Designing a nanobody against CyaY from Buchnera aphidicola

A protein surface that mixes charged loops with exposed hydrophobic side chains poses a double problem: a binder must cover the oily parts without stranding polar groups or bringing like charges together. The iron donor protein CyaY from Buchnera aphidicola offers such a surface, and the binder here is a 113-residue nanobody. Every structure and every effect on binding described below comes from computation, not experiment.

Target sequence: MQMDNNQYHQLVDHVMLQIQNYLDFYINSHEIDCEIKYNMLIIEFKNKNQIIINKQEFLQEIWMATKDTGYHFQYKNQNWICKRTDINFWTIISQCCFLECNVPFYFNQKK

Starting nanobody: QVQLVESGGGLVQPGRSLRLSCAASGYSFGGLMMAWYRQAPGKQRELVASITSSGRTKYADSVKGRFTISRDNGKNTVYLQMNSLKPEDTAVYYCNVLFEEYWGQGTQVTVSS

Backbone model:
């Protein structure tokens, strides 16, 4: 599998837009701030904890940093998959958001 | 091949205790939030407790103060200590990575007088 740089950025920009659009639903009720800076998406929760999602163009990965640990994702079979755990990106970000907000987030809605 | 295997269920009298275990094979729990769920006959599966990789925990109101979730990252194992069991706790208990949709066989807990 090969992605050129444009394909990589399109895929990751789509992921970041999905997160931002979903969280806009919750901004007023949960005081979540979501901001894109310099190829990073920063989610800041009411308790001031953050989730930081970085593009890693050289590796063609998504990196996610949380208070508890960091995660690295590769694009496999049309999904972003954590290299360490083989778990889908959307599950992991849902876990991390649930921890900070006490509300289950279903970024990847039930199908 | 990755598997989560629940164990430790059984038949116990009200007021007694059980300790459930959940072990992974071919799977690292490091970095993942793990959870216990339960499902009684004819009811929807419900989240009972969750725990982060760093040990932060959450509990359903119905079990708070009675159940304790814990983890041993070195053994890739998550536990549920269930104290002061009530008949209403009767269910099949499942562990999973929080918000994953894969379900194993679970372990049956039956609390009856």
């Amino acid at each position: 599998m090969q992605m050129d740089n444009n394909q990589y950025h399109q895929l990751v920009d789509h992921v970041m837009l999905q997160i931002q659009n979903y969280l806009d639903f919750y901004i007023n009720s949960h005081e979540i701030d979501c901001e894109i800076k310099y190829n990073m998406l920063i989610i800041e929760f009411k308790n001031k904890n953050q989730i930081i999602i970085n593009k890693q163009e050289f590796l063609q990965e998504i990196w996610m940093a949380t208070k508890d640990t960091g995660y690295h994702f590769q694009y496999k079979n049309q999904n972003w998959i954590c290299k360490r755990t083989d778990i889908n990106f959307w599950t992991i970000i849902s876990q991390c958001c649930f921890l900070e907000c006490n509300v289950p987030f279903y970024f990847n809605q039930k199908k | 091949q990755v598997q989560l295997v629940e164990s430790g269920g059984g038949l116990v009298q009200p007021g007694r205790s059980l300790r459930l275990s959940c072990a992974a094979s071919g799977y690292s729990f490091g970095g993942l939030m793990m959870a216990w769920y339960r499902q009684a006959p004819g009811k929807q599966r419900e989240l009972v407790a969750s725990i982060t990789s760093s040990g932060r925990t959450k509990y359903a109101d119905s079990v708070k103060g009675r159940f304790t979730i814990s983890r041993d990252n070195g053994k890739n194992t998550v536990y549920l200590q269930m104290n002061s069991l009530k008949p209403e706790d009767t269910a099949v208990y499942y562990c999973n990575v929080l918000f994953e949709e894969y379900w194993g066989q679970g372990t049956q807990v039956t609390v009856s007088s």

Residues are numbered sequentially along each chain, not by an antibody scheme. Each trial is compared with the parent, the best design up to that point. The starting nanobody has no reliably modeled placement on the target.

Should S28H be made in CDR1, recognition of the target is predicted to continue essentially unaltered. The nanobody finds no dependable position with either the small hydroxyl or the imidazole ring, and the parent stays.

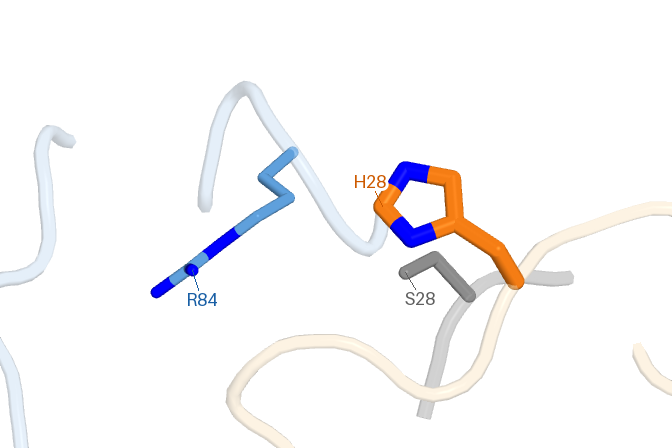
S28H near target Arg84, with the old side chain gray, the new one orange and target residues blue, as in all the close-ups. In every panel, a dashed line is a polar contact in that particular model; a bond that most other predictions lack is treated as absent in the text.

Modeling suggests that upon S50K the binder loses affinity. A long, charged side chain replaces a small one at the base of CDR2, but with both placements uncertain, no contact explains the loss. Ser50 is retained.

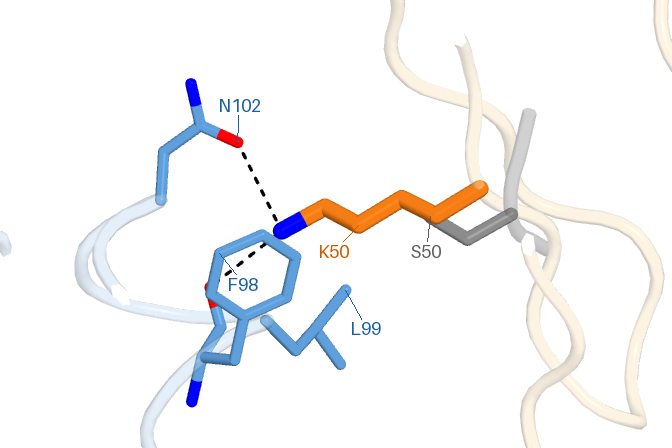
S50K with target Phe98, Leu99 and Asn102.

Per the model, binding after S28E+E101Q moves neither up nor down to any real degree. The pair adds a negative charge to CDR1 and removes one from CDR3. The binding mode remains unresolved, and neither change is kept.

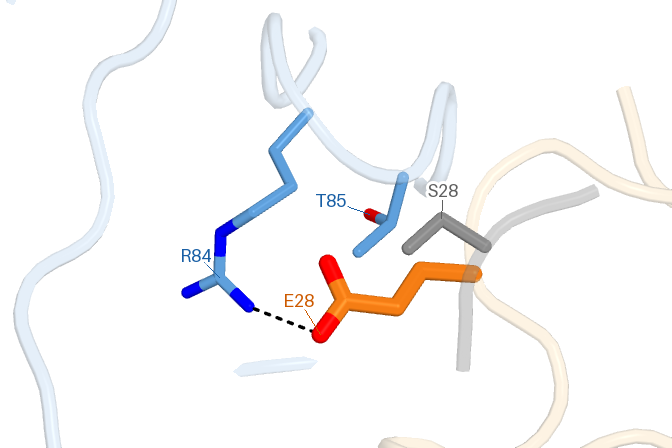
S28E with target Arg84 and Thr85.

With G30F+S53K, predicted recognition stays about the same. An aromatic ring in CDR1 and a positive charge in CDR2 offer new chemistry, yet still yield no trustworthy complex. The parent stands.

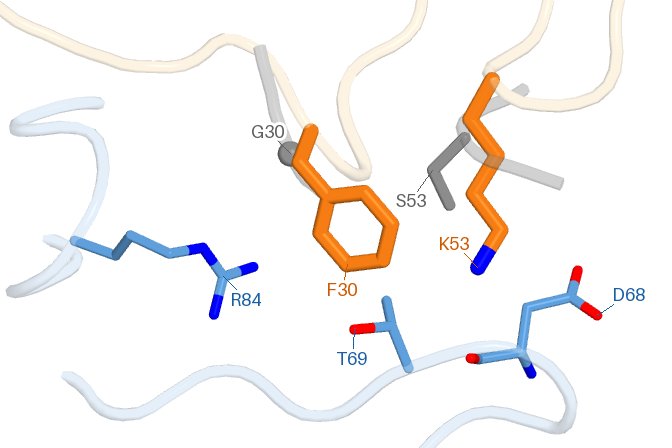
G30F+S53K with target Asp68, Thr69 and Arg84.

Upon F99L in CDR3, the binder roughly retains its modeled affinity, and the change is set aside. Since neither version docks convincingly, this says little about whether a formed interface prefers a ring or an aliphatic side chain here.

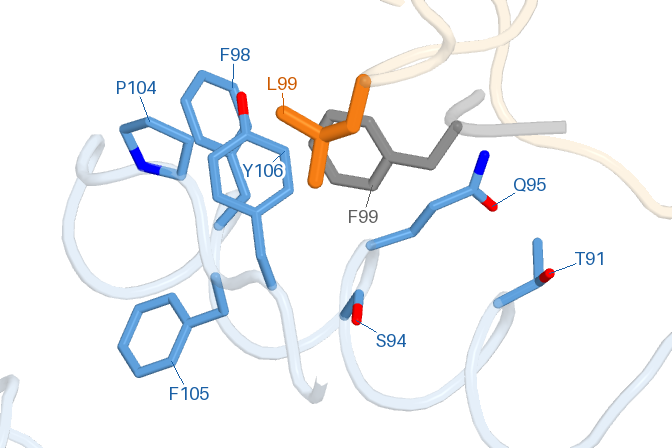
F99L with target residues including Ser94, Gln95, Phe98 and Tyr106.

After V97T+L98T, computed binding moves downward. Both changes make hydrophobic CDR3 positions more polar, which could remove useful packing surface, though the placements are too uncertain to show it. The starting design remains the parent.

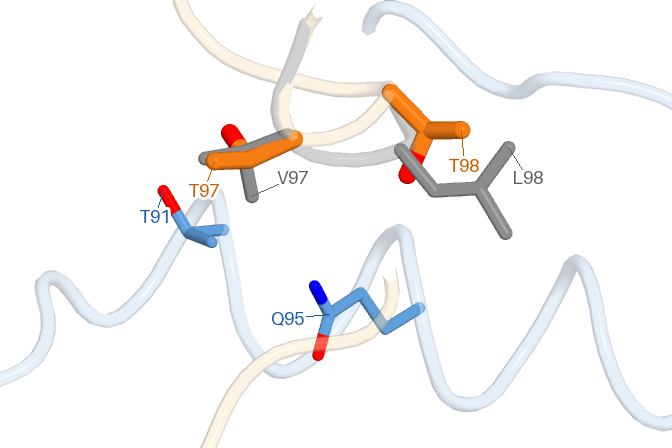
V97T+L98T with target Thr91 and Gln95, the old binder laid onto the new pose.

Should G31I+E101D be made, recognition is predicted to improve greatly, and a credible complex appears for the first time. Binder Ile31 in CDR1 rests against the target loop residues Arg84 and Thr85, while binder Asp101 in CDR3 makes no lasting contact. Isoleucine supplies a surface that glycine lacks, suited to the hydrocarbon portions of arginine and threonine, and it may also stiffen CDR1. That makes it the more obvious contributor, but the changes are not tested separately. Both enter the new parent.

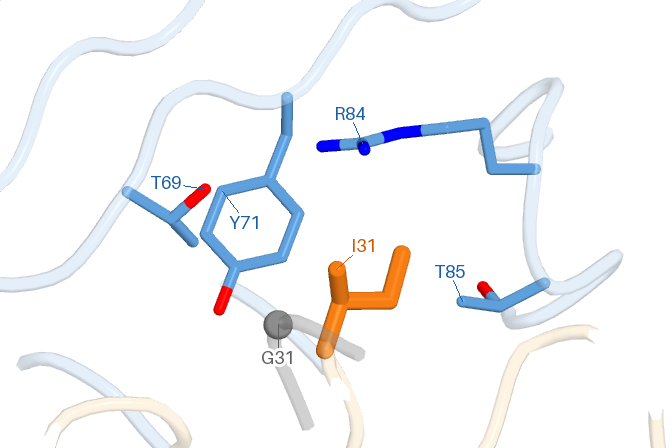
G31I with target Thr69, Tyr71, Arg84 and Thr85.

Modeling suggests that upon T52S in CDR2 the binder gains affinity. Binder Thr52 hydrogen bonds to target Asp68 and packs against both it and target Leu99. Serine keeps the hydrogen bond and the Leu99 contact while giving up the packing on Asp68. Binder Lys58 now reaches target Leu99, although binder Arg56 comes close to the similarly charged target Lys67. The hydroxyl seems to be what matters, and shedding the methyl may let the loop settle more comfortably. Ser52 is carried forward.

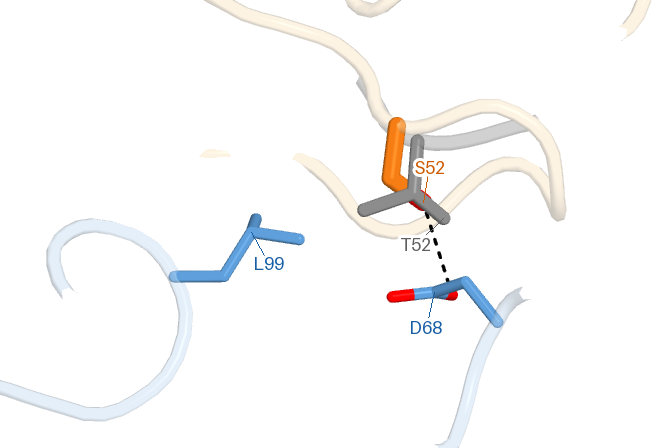
T52S with target Asp68 and Leu99.

Per the model, binding after S52D moves sharply downward. Binder Asp52 still touches target Leu99, but the hydrogen bond to target Asp68 disappears, as does the one from binder Ser54. Two carboxylates repel, and neither normally donates a hydrogen bond, which probably explains the disruption. Binder Met33 trades target Leu99 for Gln95 and Phe98, binder Leu47 leaves target Phe98, and binder Leu32 picks up target Ile87. The new contacts do not compensate, and serine stays.

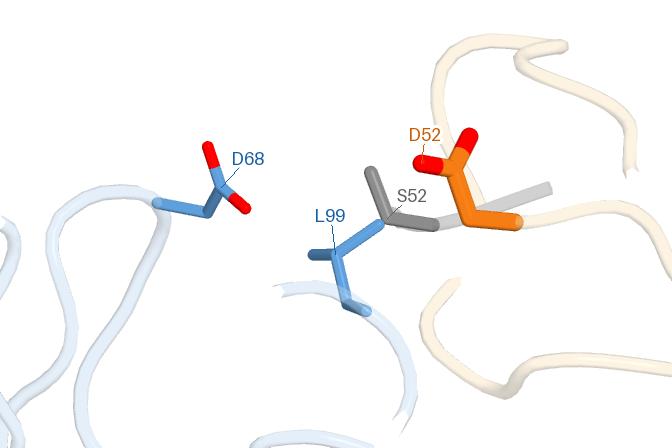
S52D with target Asp68 and Leu99.

With S53T+L98Y, predicted recognition deteriorates severely, and the complex is no longer reliably placed. In the parent, binder Ser53 only grazes target Asp68 and Thr69. Binder Leu98 is more deeply involved, lying against Gln95 and Phe98 of a target helix and making a backbone hydrogen bond to Gln95. Tyrosine may be too large for that space, though the pair does not isolate it. Both changes are dropped.

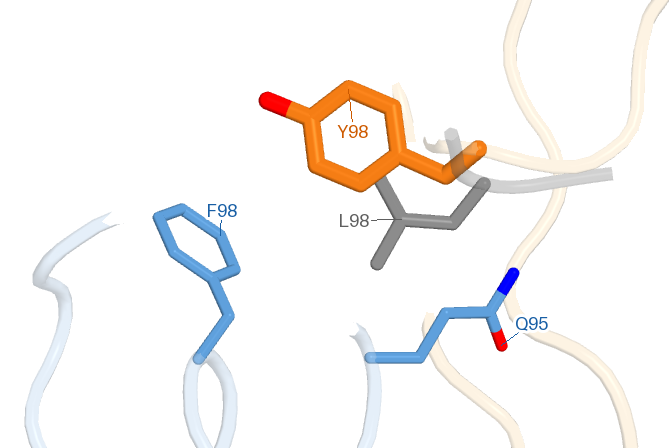
L98Y with target Gln95 and Phe98.

Upon L32N+L98I, the binder loses much of its modeled affinity. The local contacts hardly explain this: binder Asn32 meets target Thr85 as leucine does, and Ile98 preserves the packing and backbone hydrogen bond of Leu98. Elsewhere, binder Met33 gains target Phe98 and binder Phe99 gains target Pro104, but binder Ser52 loses its hydrogen bond to target Asp68. A more polar residue in CDR1 or altered branching in CDR3 may shift the fit enough to disturb CDR2. The parent keeps both leucines.

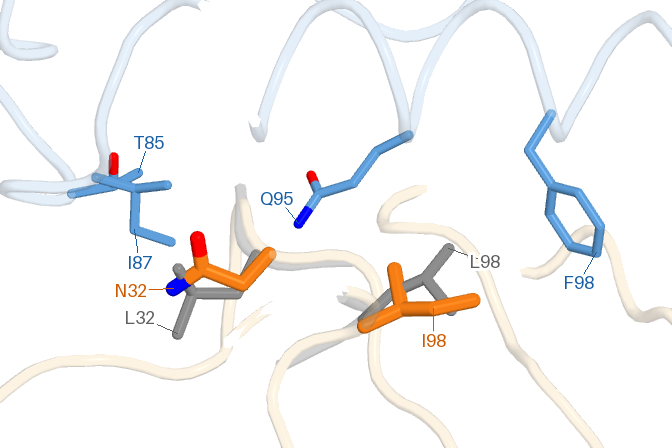
L32N+L98I with target Thr85, Ile87, Gln95 and Phe98.

After S28F+V97S, computed binding falls steeply, even though contacts are added. Binder Phe28 packs against target Arg84, which serine only brushes. Binder Ser97 hydrogen bonds to target Gln95, where valine lightly touches Gln95 and Ile87. Binder Ile31 also gains a backbone hydrogen bond to target Tyr71, and binder Glu100 meets target Ile87. These contacts do not account for the loss; one possibility is that Val97 supports the shape of CDR3. Neither change is adopted.

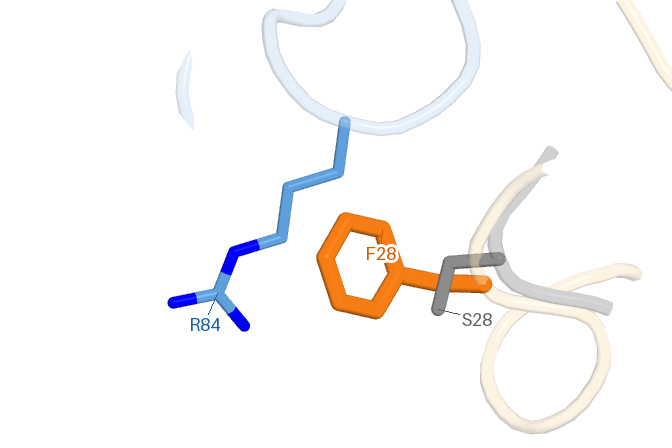
S28F with target Arg84.

Should S52I+L98Y be made, recognition is predicted to deteriorate badly, again leaving no dependable complex. Isoleucine at binder position 52 lacks the hydroxyl that bonds to target Asp68, and tyrosine again replaces the leucine lying on target Gln95 and Phe98. Both designs carrying Tyr98 lose their placement, which casts suspicion on it, but here either change could suffice. The parent is unchanged.

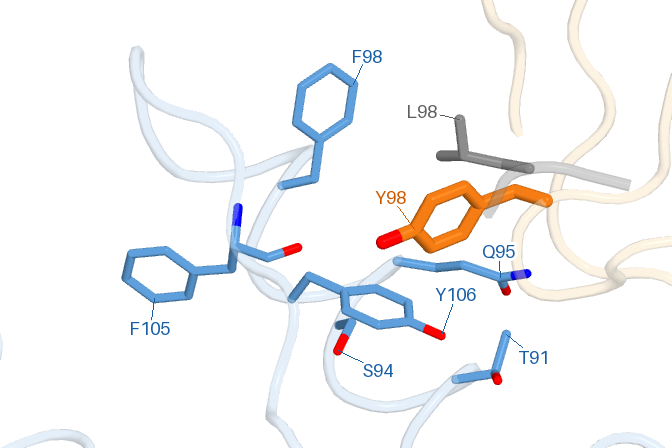
L98Y with target residues including Gln95, Phe98 and Tyr106, the variant laid onto the earlier design's pose.

Modeling suggests that upon Y27N+S50A the binder gains affinity. Binder Tyr27 only skims target Arg84 and Asp86, and asparagine makes no persistent contact in its place. Binder position 50 stays in slight contact with target Phe98, a neighbor that plausibly suits alanine better than a hydroxyl. The clearer difference is indirect: binder Arg56 now packs against target Lys67 without the close approach of their positive charges. Relief of that repulsion may help, but neither change can take sole credit. Both join the parent.

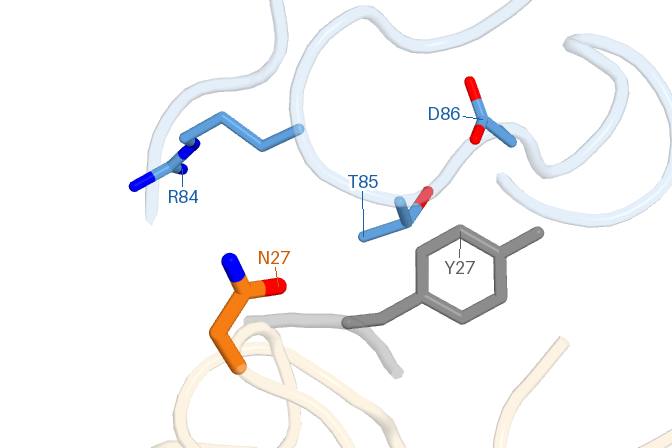
Y27N with target Arg84, Thr85 and Asp86.

Per the model, binding after L98N+E100A moves far downward. Binder Asn98 still meets target Gln95 but loses the backbone hydrogen bond and the packing on target Phe98. Binder Glu100 has only glancing contact with target Ile87 and Thr91, and alanine keeps just the latter. The whole nanobody shifts, separating binder Arg56 from target Lys67 and breaking the hydrogen bond from binder Lys58 to the backbone of target Phe98. A polar amide is probably a poor substitute for leucine beside that ring, although the loss of glutamate may contribute. The pair is discarded.

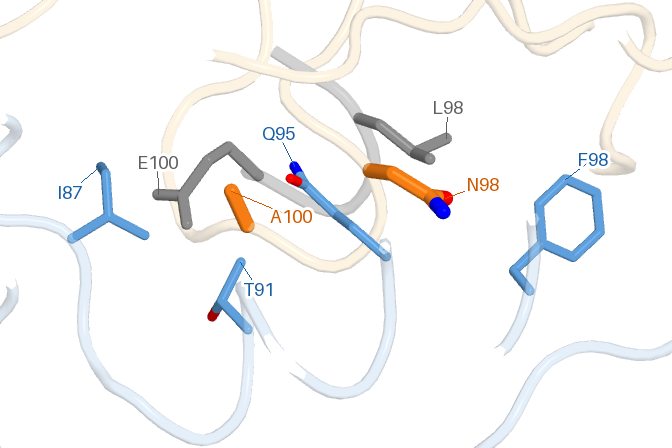
L98N+E100A with target Ile87, Thr91, Gln95 and Phe98.

With S54Y in CDR2, predicted recognition deteriorates. Binder Ser54 hydrogen bonds to target Asp68, whereas tyrosine only packs against Asp68 and Thr69. Binder Ser52 loses its bond to Asp68 too, and binder Met33 and Arg56 leave target Cys96 and Lys67, respectively. Tyrosine has a hydroxyl, but apparently holds it too far from the backbone to serve this compact arrangement. Ser54 stays.

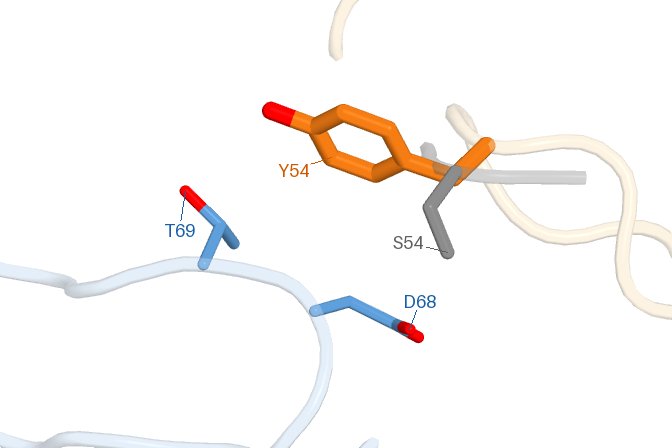
S54Y with target Asp68 and Thr69.

Upon S28G+S53T, the binder loses modeled affinity. In this parent, binder Ser28 packs against target Thr85, while glycine only brushes Arg84 and Thr85 and may loosen CDR1. Binder Thr53 remains peripheral, adding a faint contact with target Tyr71 to those with Asp68 and Thr69. The lost packing is a plausible cause, though not an isolated one, and the parent is retained.

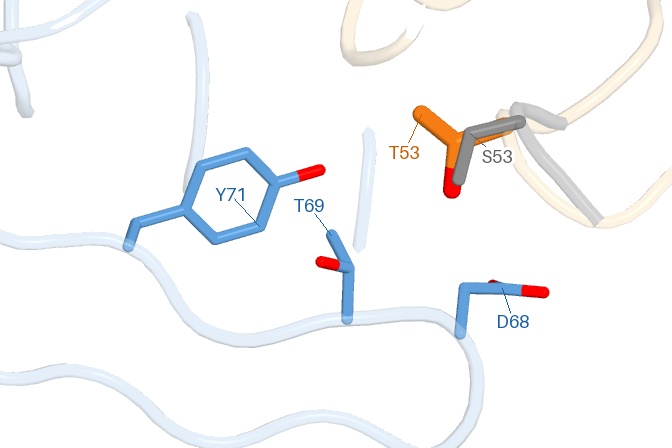
S53T with target Asp68, Thr69 and Tyr71.

The best design overall carries Y27N+G31I+S50A+T52S+E101D. It is predicted to bind far better than the start, with a confidently modeled interface.

Final nanobody: QVQLVESGGGLVQPGRSLRLSCAASGNSFGILMMAWYRQAPGKQRELVAAISSSGRTKYADSVKGRFTISRDNGKNTVYLQMNSLKPEDTAVYYCNVLFEDYWGQGTQVTVSS

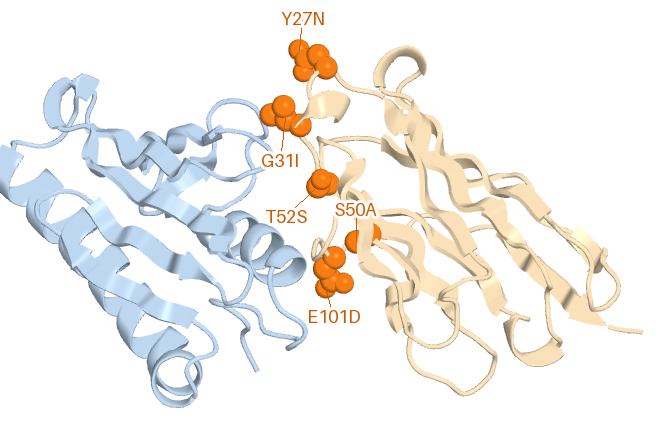
The whole final complex, with the target pale blue, the binder pale orange and side chains that differ from the start as orange spheres.

The predictions favor a binder that engages three parts of CyaY. At target Asp68, they favor small hydrogen bond donors at binder positions 52 and 54, with serine the best tried at each. Binder Arg56 reinforces this region through salt bridges to target Asp68 and Glu100. A carboxylate at 52 or a bulky ring at 54 is best avoided.

Along the target helix from Ser94 to Leu99, the modeled interface is largely hydrophobic. Binder Met33 covers target Gln95, Cys96 and Leu99, while binder Leu47, Leu98 and Phe99 gather around target Phe98, with Phe99 also reaching target Tyr106. Binder Lys58 hydrogen bonds to the backbone of target Phe98 and Cys101. Positions 33, 47, 56 and 58 are never varied, so their roles rest on the structure alone. Leucine is the safest choice at 98 and valine at 97, since every replacement fares worse, although always alongside another change.

At target Arg84 and Thr85, the predictions favor modest packing from binder Ser28, Ile31 and Leu32. Extra contacts alone are a poor guide: the favored design keeps hydrocarbon against the helix and this loop, and leaves the short hydrogen bonds to target Asp68 undisturbed.